# Tuning a nanobody against Bacteroidia thioredoxin

The target is thioredoxin from Bacteroidia.

Target sequence: METFADLISSPTPVLVDVFAEWCAPCKIMAGILKKVKETQGDSLRIIKIDIDKNMNIAQHYAISSVPTLMIFKNGKQLWRQSGVIEANELNKIVEMFK

Starting nanobody, numbered sequentially rather than by an antibody scheme: QVQLVESGGGLVQAGGSLRLSCAASGFISLLDSLAWFRRAPGKEREFVAAITGSGGDTFYTDSVKGRFTISRDHAKNTVSLQMNSLRPEDTAVYYCAALVLNVPTLNARRYWGQGTRVTVSA

This is the structural model for those sequences.
Amino acid sequence: METFADLISSPTPVLVDVFAEWCAPCKIMAGILKKVKETQGDSLRIIKIDIDKNMNIAQHYAISSVPTLMIFKNGKQLWRQSGVIEANELNKIVEMFK
Amino acid sequence: QVQLVESGGGLVQAGGSLRLSCAASGFISLLDSLAWFRRAPGKEREFVAAITGSGGDTFYTDSVKGRFTISRDHAKNTVSLQMNSLRPEDTAVYYCAALVLNVPTLNARRYWGQGTRVTVSA
Repeated sequence: METFADLISSPTPVLVDVFAEWCAPCKIMAGILKKVKETQGDSLRIIKIDIDKNMNIAQHYAISSVPTLMIFKNGKQLWRQSGVIEANELNKIVEMFK
Repeated sequence: QVQLVESGGGLVQAGGSLRLSCAASGFISLLDSLAWFRRAPGKEREFVAAITGSGGDTFYTDSVKGRFTISRDHAKNTVSLQMNSLRPEDTAVYYCAALVLNVPTLNARRYWGQGTRVTVSA
């Protein structure tokens, strides 16, 4: 299994969804991410990180709320937002970083 | 700011029962969910059980299903964990956790209690 560092090193944009299983807004965001993945196909890689199983990542990126979305490309964090974002807006943001 | 205070921990023999309680106070008007986590000696903190504010859905880790029951008193903003048929491997510090919504961005901030120690002797 690839490490988190390996995943974010991708030349293809990687959208990271930091979530918790017991988080209602996170369930809403998961549905939105399915739509975004359908639109973007292979041009966007989406990974989900359970904050409760990855406390080291949460500490490293100072993540105190869920959901938190981050976009990485070539190992560099390009964008970050906490909270639910609609599919149309997220697709526009992804297009900016391709 | 949210404060969480756990109580009810202690020493109990295997097969016994304990009831943990957690009181939430402070800025709790948008409290989404309450949960219990635990940290056994030498291990990472792990999820035990959760109860959501909307609908009262419950979630349990597999090792506690059928033995532990999470419940919530909305009037007092408390969550309880009834722990039955306790085993030595349930020995841990138990932490209360809360998710509180931020409506403008629709995200949930996570808050932790200080923990209450549960020791289950063989």

All structures and binding effects described here are computed predictions, not measurements.

## Round 1: Tryptophan in place of Arg110

Arg110, in the binder's CDR3 loop, rests against target Ile51, forms a salt bridge with Asp52 and shares a backbone hydrogen bond with Ser64. With tryptophan here, the binder is predicted to underperform the working design, which at this point is the starting sequence. The new residue cannot be placed reliably, perhaps because its double ring is too large. Arginine stays.

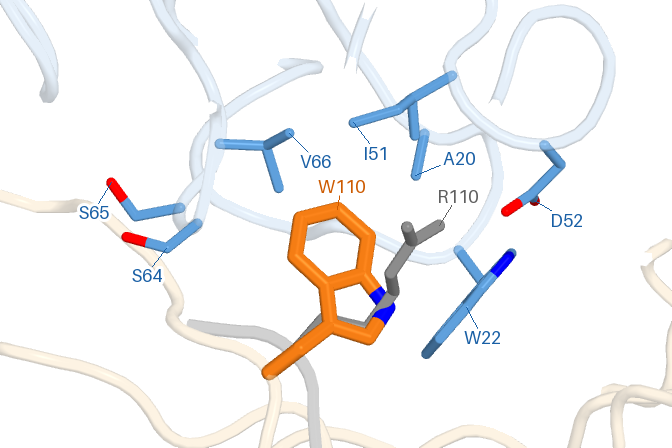
Tryptophan (new, orange) in place of Arg110 (old, gray), with target residues (blue) including Trp22, Ile51 and Asp52. Dashes in these pictures mark polar contacts in a single prediction; the text counts only contacts that most of the models share.

## Round 2: Phenylalanine in place of Thr105

Thr105 in CDR3 makes a backbone hydrogen bond with target Val84. Swap in phenylalanine and the modelled nanobody binds much like the working design. The new residue only grazes target Ser82, Gly83 and Val84. Binder Asn107 loses contacts while Arg45 and Phe59 gain them, so the effects may cancel. The mutation is not kept.

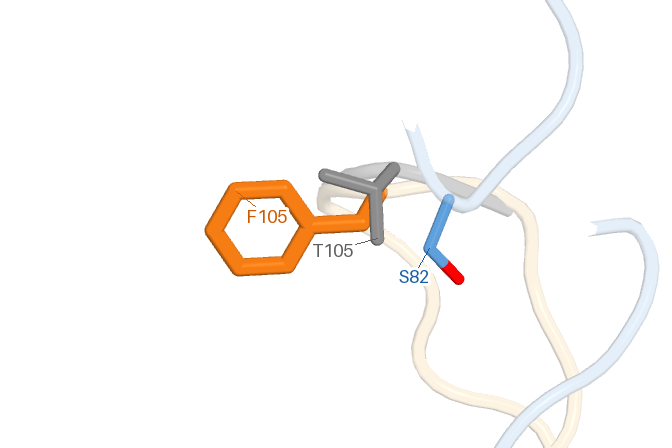
Phenylalanine in place of Thr105, with target Ser82.

## Round 3: Leucine in place of Ala108

Ala108 in CDR3 pairs its backbone with that of target Val66. Leucine here sends predicted binding down. Its position is too uncertain to read contacts from, but two backbones this close probably leave little room for a large side chain. Alanine stays.

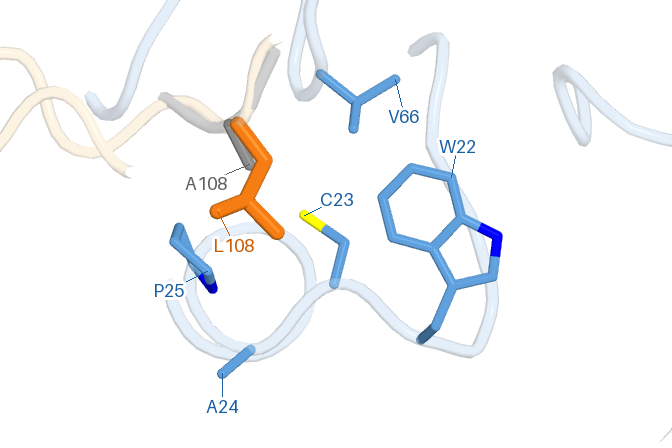
Leucine in place of Ala108, with target Cys23, Pro25 and Val66.

## Round 4: Phenylalanine in place of Arg110

Binder Arg110 still contacts target Ile51, Asp52 and Ser64. For phenylalanine, predicted binding is higher, and the mutation joins the working design.

The salt bridge goes, but the backbone bond survives, and the ring settles against target Trp22, Ile51, Ser64 and Val66. Binder Phe59 also reaches target Trp22, while binder Phe37 and Ala97 each lose a contact. This largely hydrophobic patch seems to suit a single nonpolar ring better than a charge or the bulkier tryptophan.

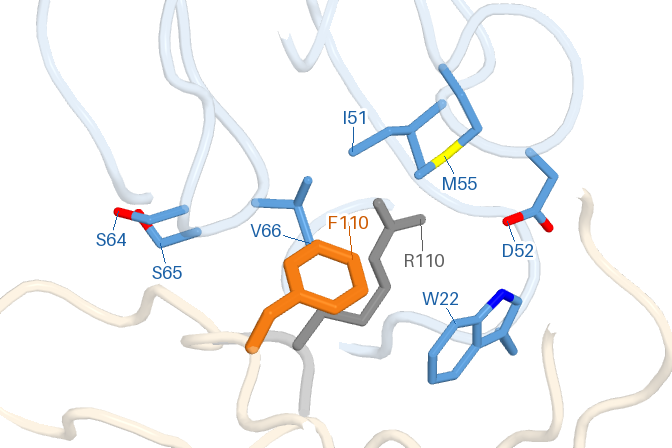
Phenylalanine in place of Arg110, with target Trp22, Ile51, Ser64 and Val66.

## Round 5: Phenylalanine in place of Ser33

Ser33 in CDR1 lies against target Trp22 and hydrogen-bonds to its backbone. The call for phenylalanine is that predicted binding is sharply down. No dependable placement emerges. The ring cannot replace serine's hydroxyl and probably crowds the target's tryptophan, so serine remains.

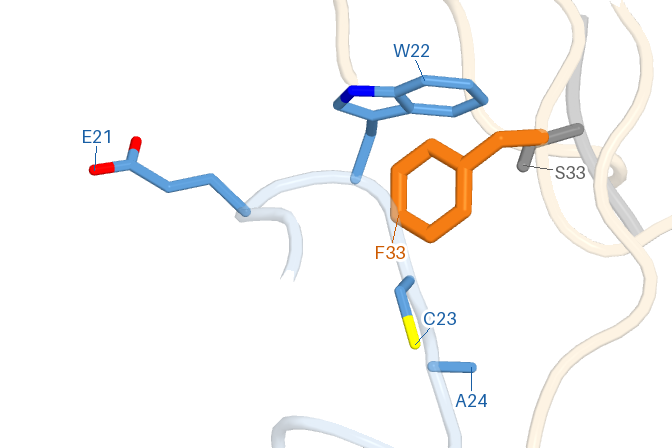
Phenylalanine in place of Ser33, overlaid on the earlier design's pose, with target Glu21 through Ala24.

## Round 6: Leucine in place of Arg109

In the working design, CDR3's Arg109 only brushes target Ser64 and Ser65. With leucine, the binder is predicted to perform about as before. Leucine leans on target Ser65, but a greasy contact with a small polar residue probably adds little. Arginine is retained.

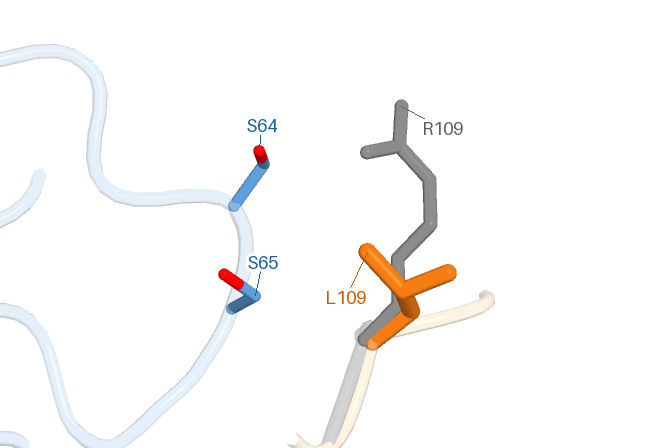
Leucine in place of Arg109, with target Ser64 and Ser65.

## Round 7: Tyrosine in place of Leu99

Leu99 in CDR3 nestles among target Trp22, Cys23 and Val66. Swap in tyrosine and the nanobody ends up a far weaker predicted binder. Where the ring sits is unclear, though its size and hydroxyl plausibly suit this snug, nonpolar spot poorly. Leucine stays.

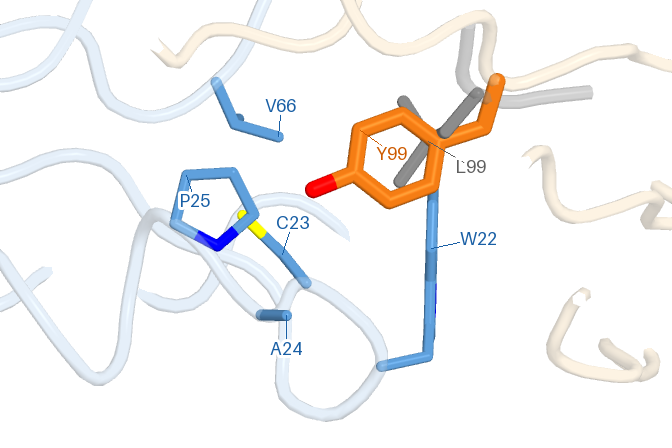
Tyrosine in place of Leu99, with target Trp22, Cys23 and Val66.

## Round 8: Valine in place of Ala108

Binder Ala108 still has its backbone bond to target Val66. Valine here takes computed binding far below the working design and is dropped. Like leucine, it has no trustworthy modelled position. Even two extra methyl groups, branching next to the backbone, may be too much.

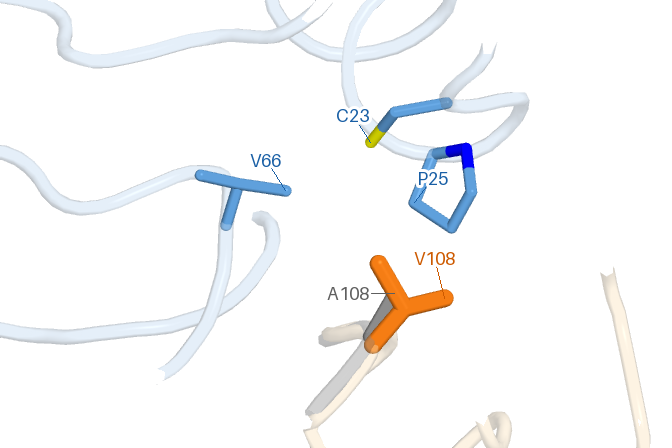
Valine in place of Ala108, with target Cys23, Pro25 and Val66.

## Round 9: Isoleucine in place of Leu106

Leu106 in CDR3 meets target Val84 through packing and a backbone hydrogen bond. For isoleucine, predicted binding is steady. Both contacts persist, although binder Asn107 loses its bond to target Ser65. Exact side-chain shape seems to matter little here, and leucine is kept.

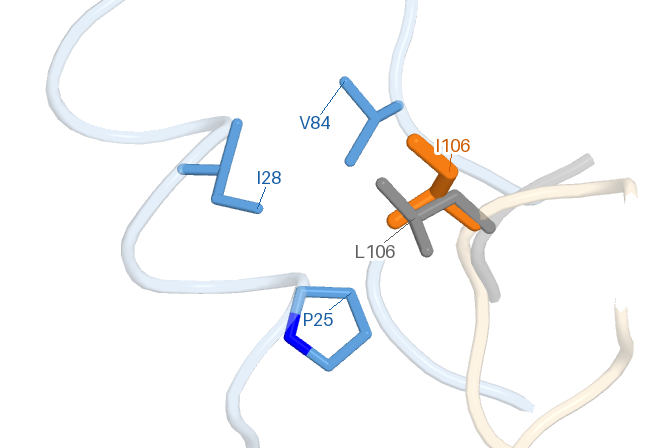
Isoleucine in place of Leu106, with target Pro25, Ile28 and Val84.

## Round 10: Tyrosine in place of Asp32

Asp32 in CDR1 skims target Trp22, Cys23 and Ala24. The prediction for tyrosine is that binding is down, so aspartate stays. Tyrosine hardly reaches target Trp22, and binder Asn107 loses its bond to target Ser65. That same loss came with no clear penalty in round 9, so the contacts leave this result unexplained.

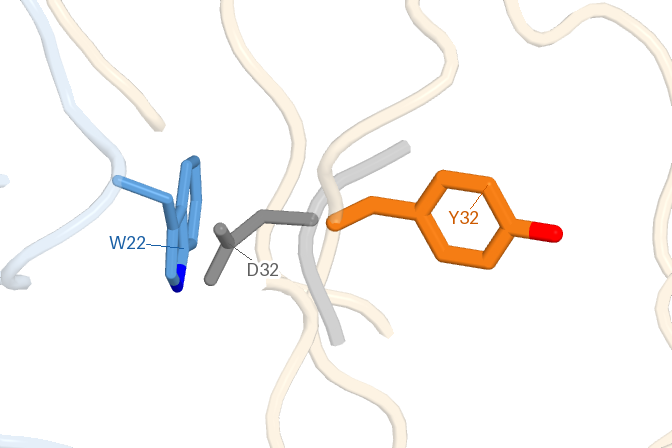
Tyrosine in place of Asp32, with the old binder overlaid on the new pose and target Trp22 shown.

## Round 11: Histidine in place of Phe110

Binder Phe110 touches target Trp22, Ile51, Ser64 and Val66. With histidine, the binder is expected to underperform the working design. Of those contacts only Trp22 remains, and the backbone bond to Ser64 disappears. A smaller, more polar ring probably fills the patch less well. Phenylalanine stays.

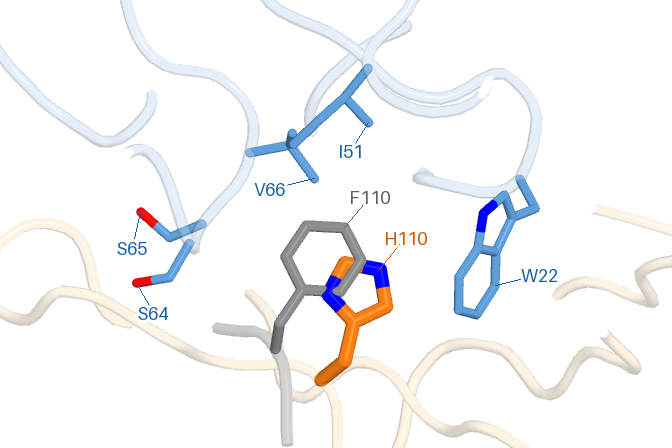
Histidine in place of Phe110, with target Trp22, Ile51, Ser64 and Val66.

## Round 12: Serine in place of Asn107

Asn107 in CDR3 hydrogen-bonds to target Ser65. Swap in serine and the nanobody ends up a stronger predicted binder, becoming the working design.

Serine makes only glancing contacts, including with target Ser65, Pro67 and Ser82. Elsewhere, binder Trp112 meets target Met55, and binder Phe110 stops packing against target Ser64. These contacts don't clearly explain the gain, though a smaller residue may let the loop sit more comfortably.

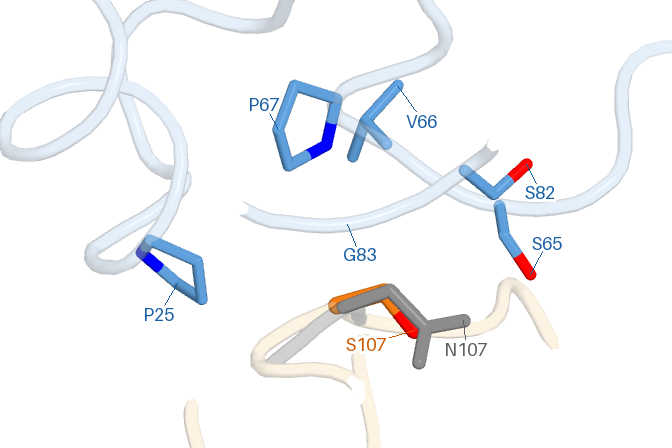
Serine in place of Asn107, with target Ser65, Pro67, Ser82 and Gly83.

## Round 13: Methionine in place of Leu99

Binder Leu99 sits against target Trp22, Cys23 and Val66. Methionine here sends predicted binding steeply down and is discarded. It touches the same three residues, while binder Phe47 loses target Trp22. That hardly accounts for so large a drop, but a flexible, unbranched chain may fit less precisely than leucine.

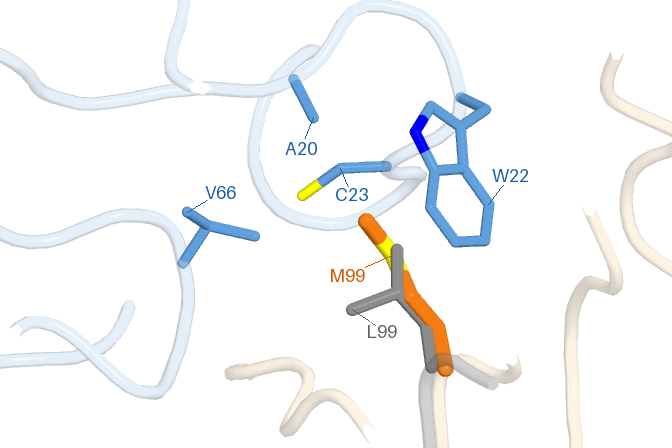
Methionine in place of Leu99, with target Trp22, Cys23 and Val66.

## Round 14: Glycine in place of Leu99, serine in place of Ala108

Both CDR3 residues contact target Val66, Ala108 through its backbone, and Leu99 also meets target Trp22 and Cys23. For glycine and serine together, predicted binding is far lower, and neither is kept.

Ser108 preserves the backbone bond, but Gly99 scarcely reaches target Trp22. Binder Ser33, Ala35 and Phe37 each lose an interaction with that tryptophan, despite gains elsewhere. A cavity left by leucine is a plausible cause, but the two mutations' effects cannot be separated.

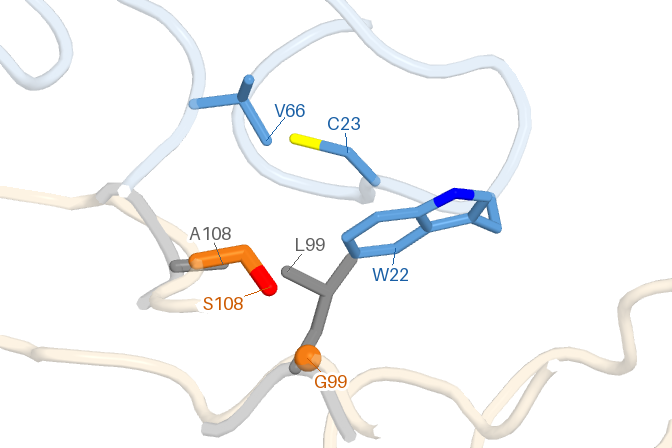
Glycine in place of Leu99 and serine in place of Ala108, with target Trp22, Cys23 and Val66.

## Round 15: Threonine in place of Ser107

Binder Ser107 lightly touches several target residues, among them Ser82 and Gly83. The call for threonine is that predicted binding is down. It packs more closely against both, yet its extra methyl may crowd the loop, consistent with serine also beating the larger asparagine. Serine stays.

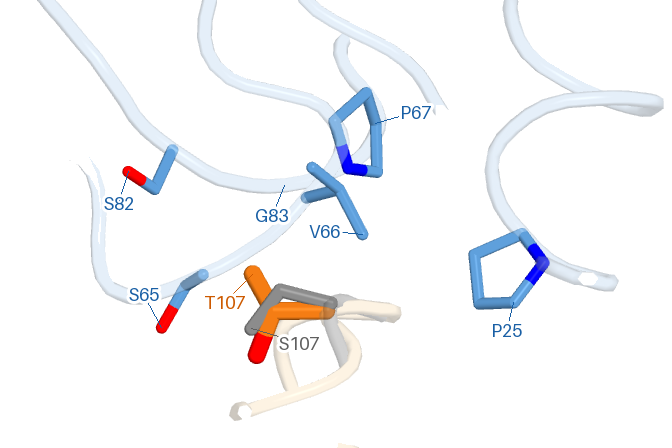
Threonine in place of Ser107, with target Ser65, Pro67, Ser82 and Gly83.

## Round 16: Methionine in place of Leu34, arginine in place of Leu106

Leu34 in CDR1 has little contact with target Trp22, while Leu106 in CDR3 holds target Val84. With methionine and arginine, the binder is predicted to outperform the working design, and both carry forward.

Met34 remains marginal to the interface. Arg106 keeps the packing and backbone bond with target Val84 and adds a salt bridge to Glu86. Binder Arg45 and Ala108 also gain contacts with target Met55 and Pro25, respectively. The charge pair is an appealing explanation, but neither mutation is assessed alone.

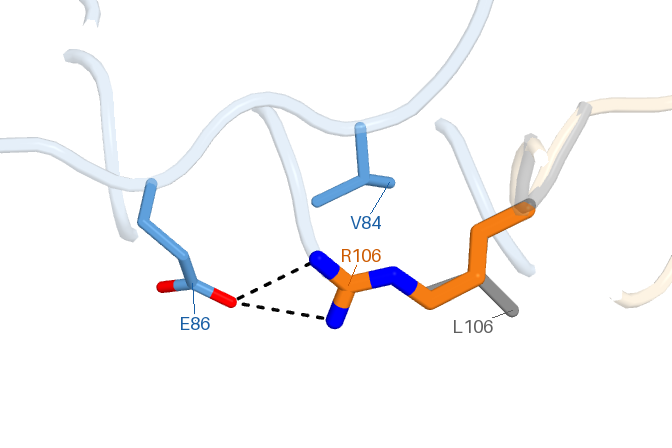
Arginine in place of Leu106, with target Val84 and Glu86.

## What this target wants

The best design has methionine in place of Leu34, arginine in place of Leu106, serine in place of Asn107 and phenylalanine in place of Arg110. It is predicted to bind far better than the start, with a confidently modelled interface.

Final sequence: QVQLVESGGGLVQAGGSLRLSCAASGFISLLDSMAWFRRAPGKEREFVAAITGSGGDTFYTDSVKGRFTISRDHAKNTVSLQMNSLRPEDTAVYYCAALVLNVPTRSARFYWGQGTRVTVSA

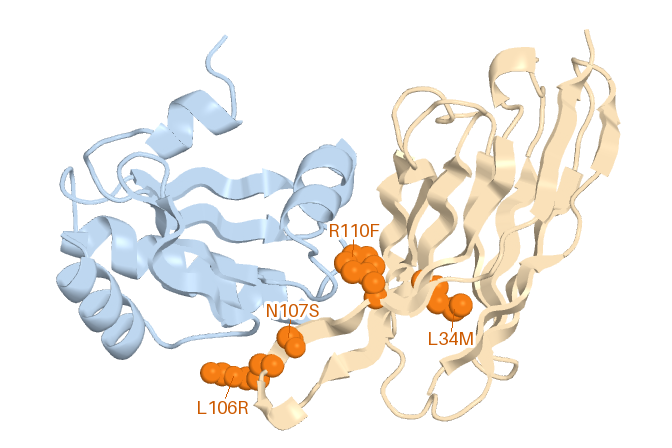
The final complex, with the target pale blue, the binder pale orange and side chains that differ from the start as orange spheres.

The predictions favor a close fit around target Trp22, supplied by binder residues including Ser33, Ala35, Phe37, Phe47, Phe59, Leu99 and Phe110. They prefer a small hydrogen-bonding side chain at 33, leucine's branched shape at 99 and a single nonpolar ring at 110.

CDR3 also fastens to the target's backbone, with binder positions 105 and 106 bonding to target Val84, 108 to Val66 and 110 to Ser64. Along this stretch, small residues fare best at 107 and 108. Positions 105, 106 and 109 appear more tolerant, and arginine at 106 can reach target Glu86, though its individual benefit is uncertain.

The predictions argue against extra bulk at binder positions 33, 107 and 108, tyrosine at 32, tyrosine or methionine at 99, and tryptophan or histidine at 110. On this surface, a side chain of suitable size can be worth more to predicted binding than a hydrogen bond or salt bridge.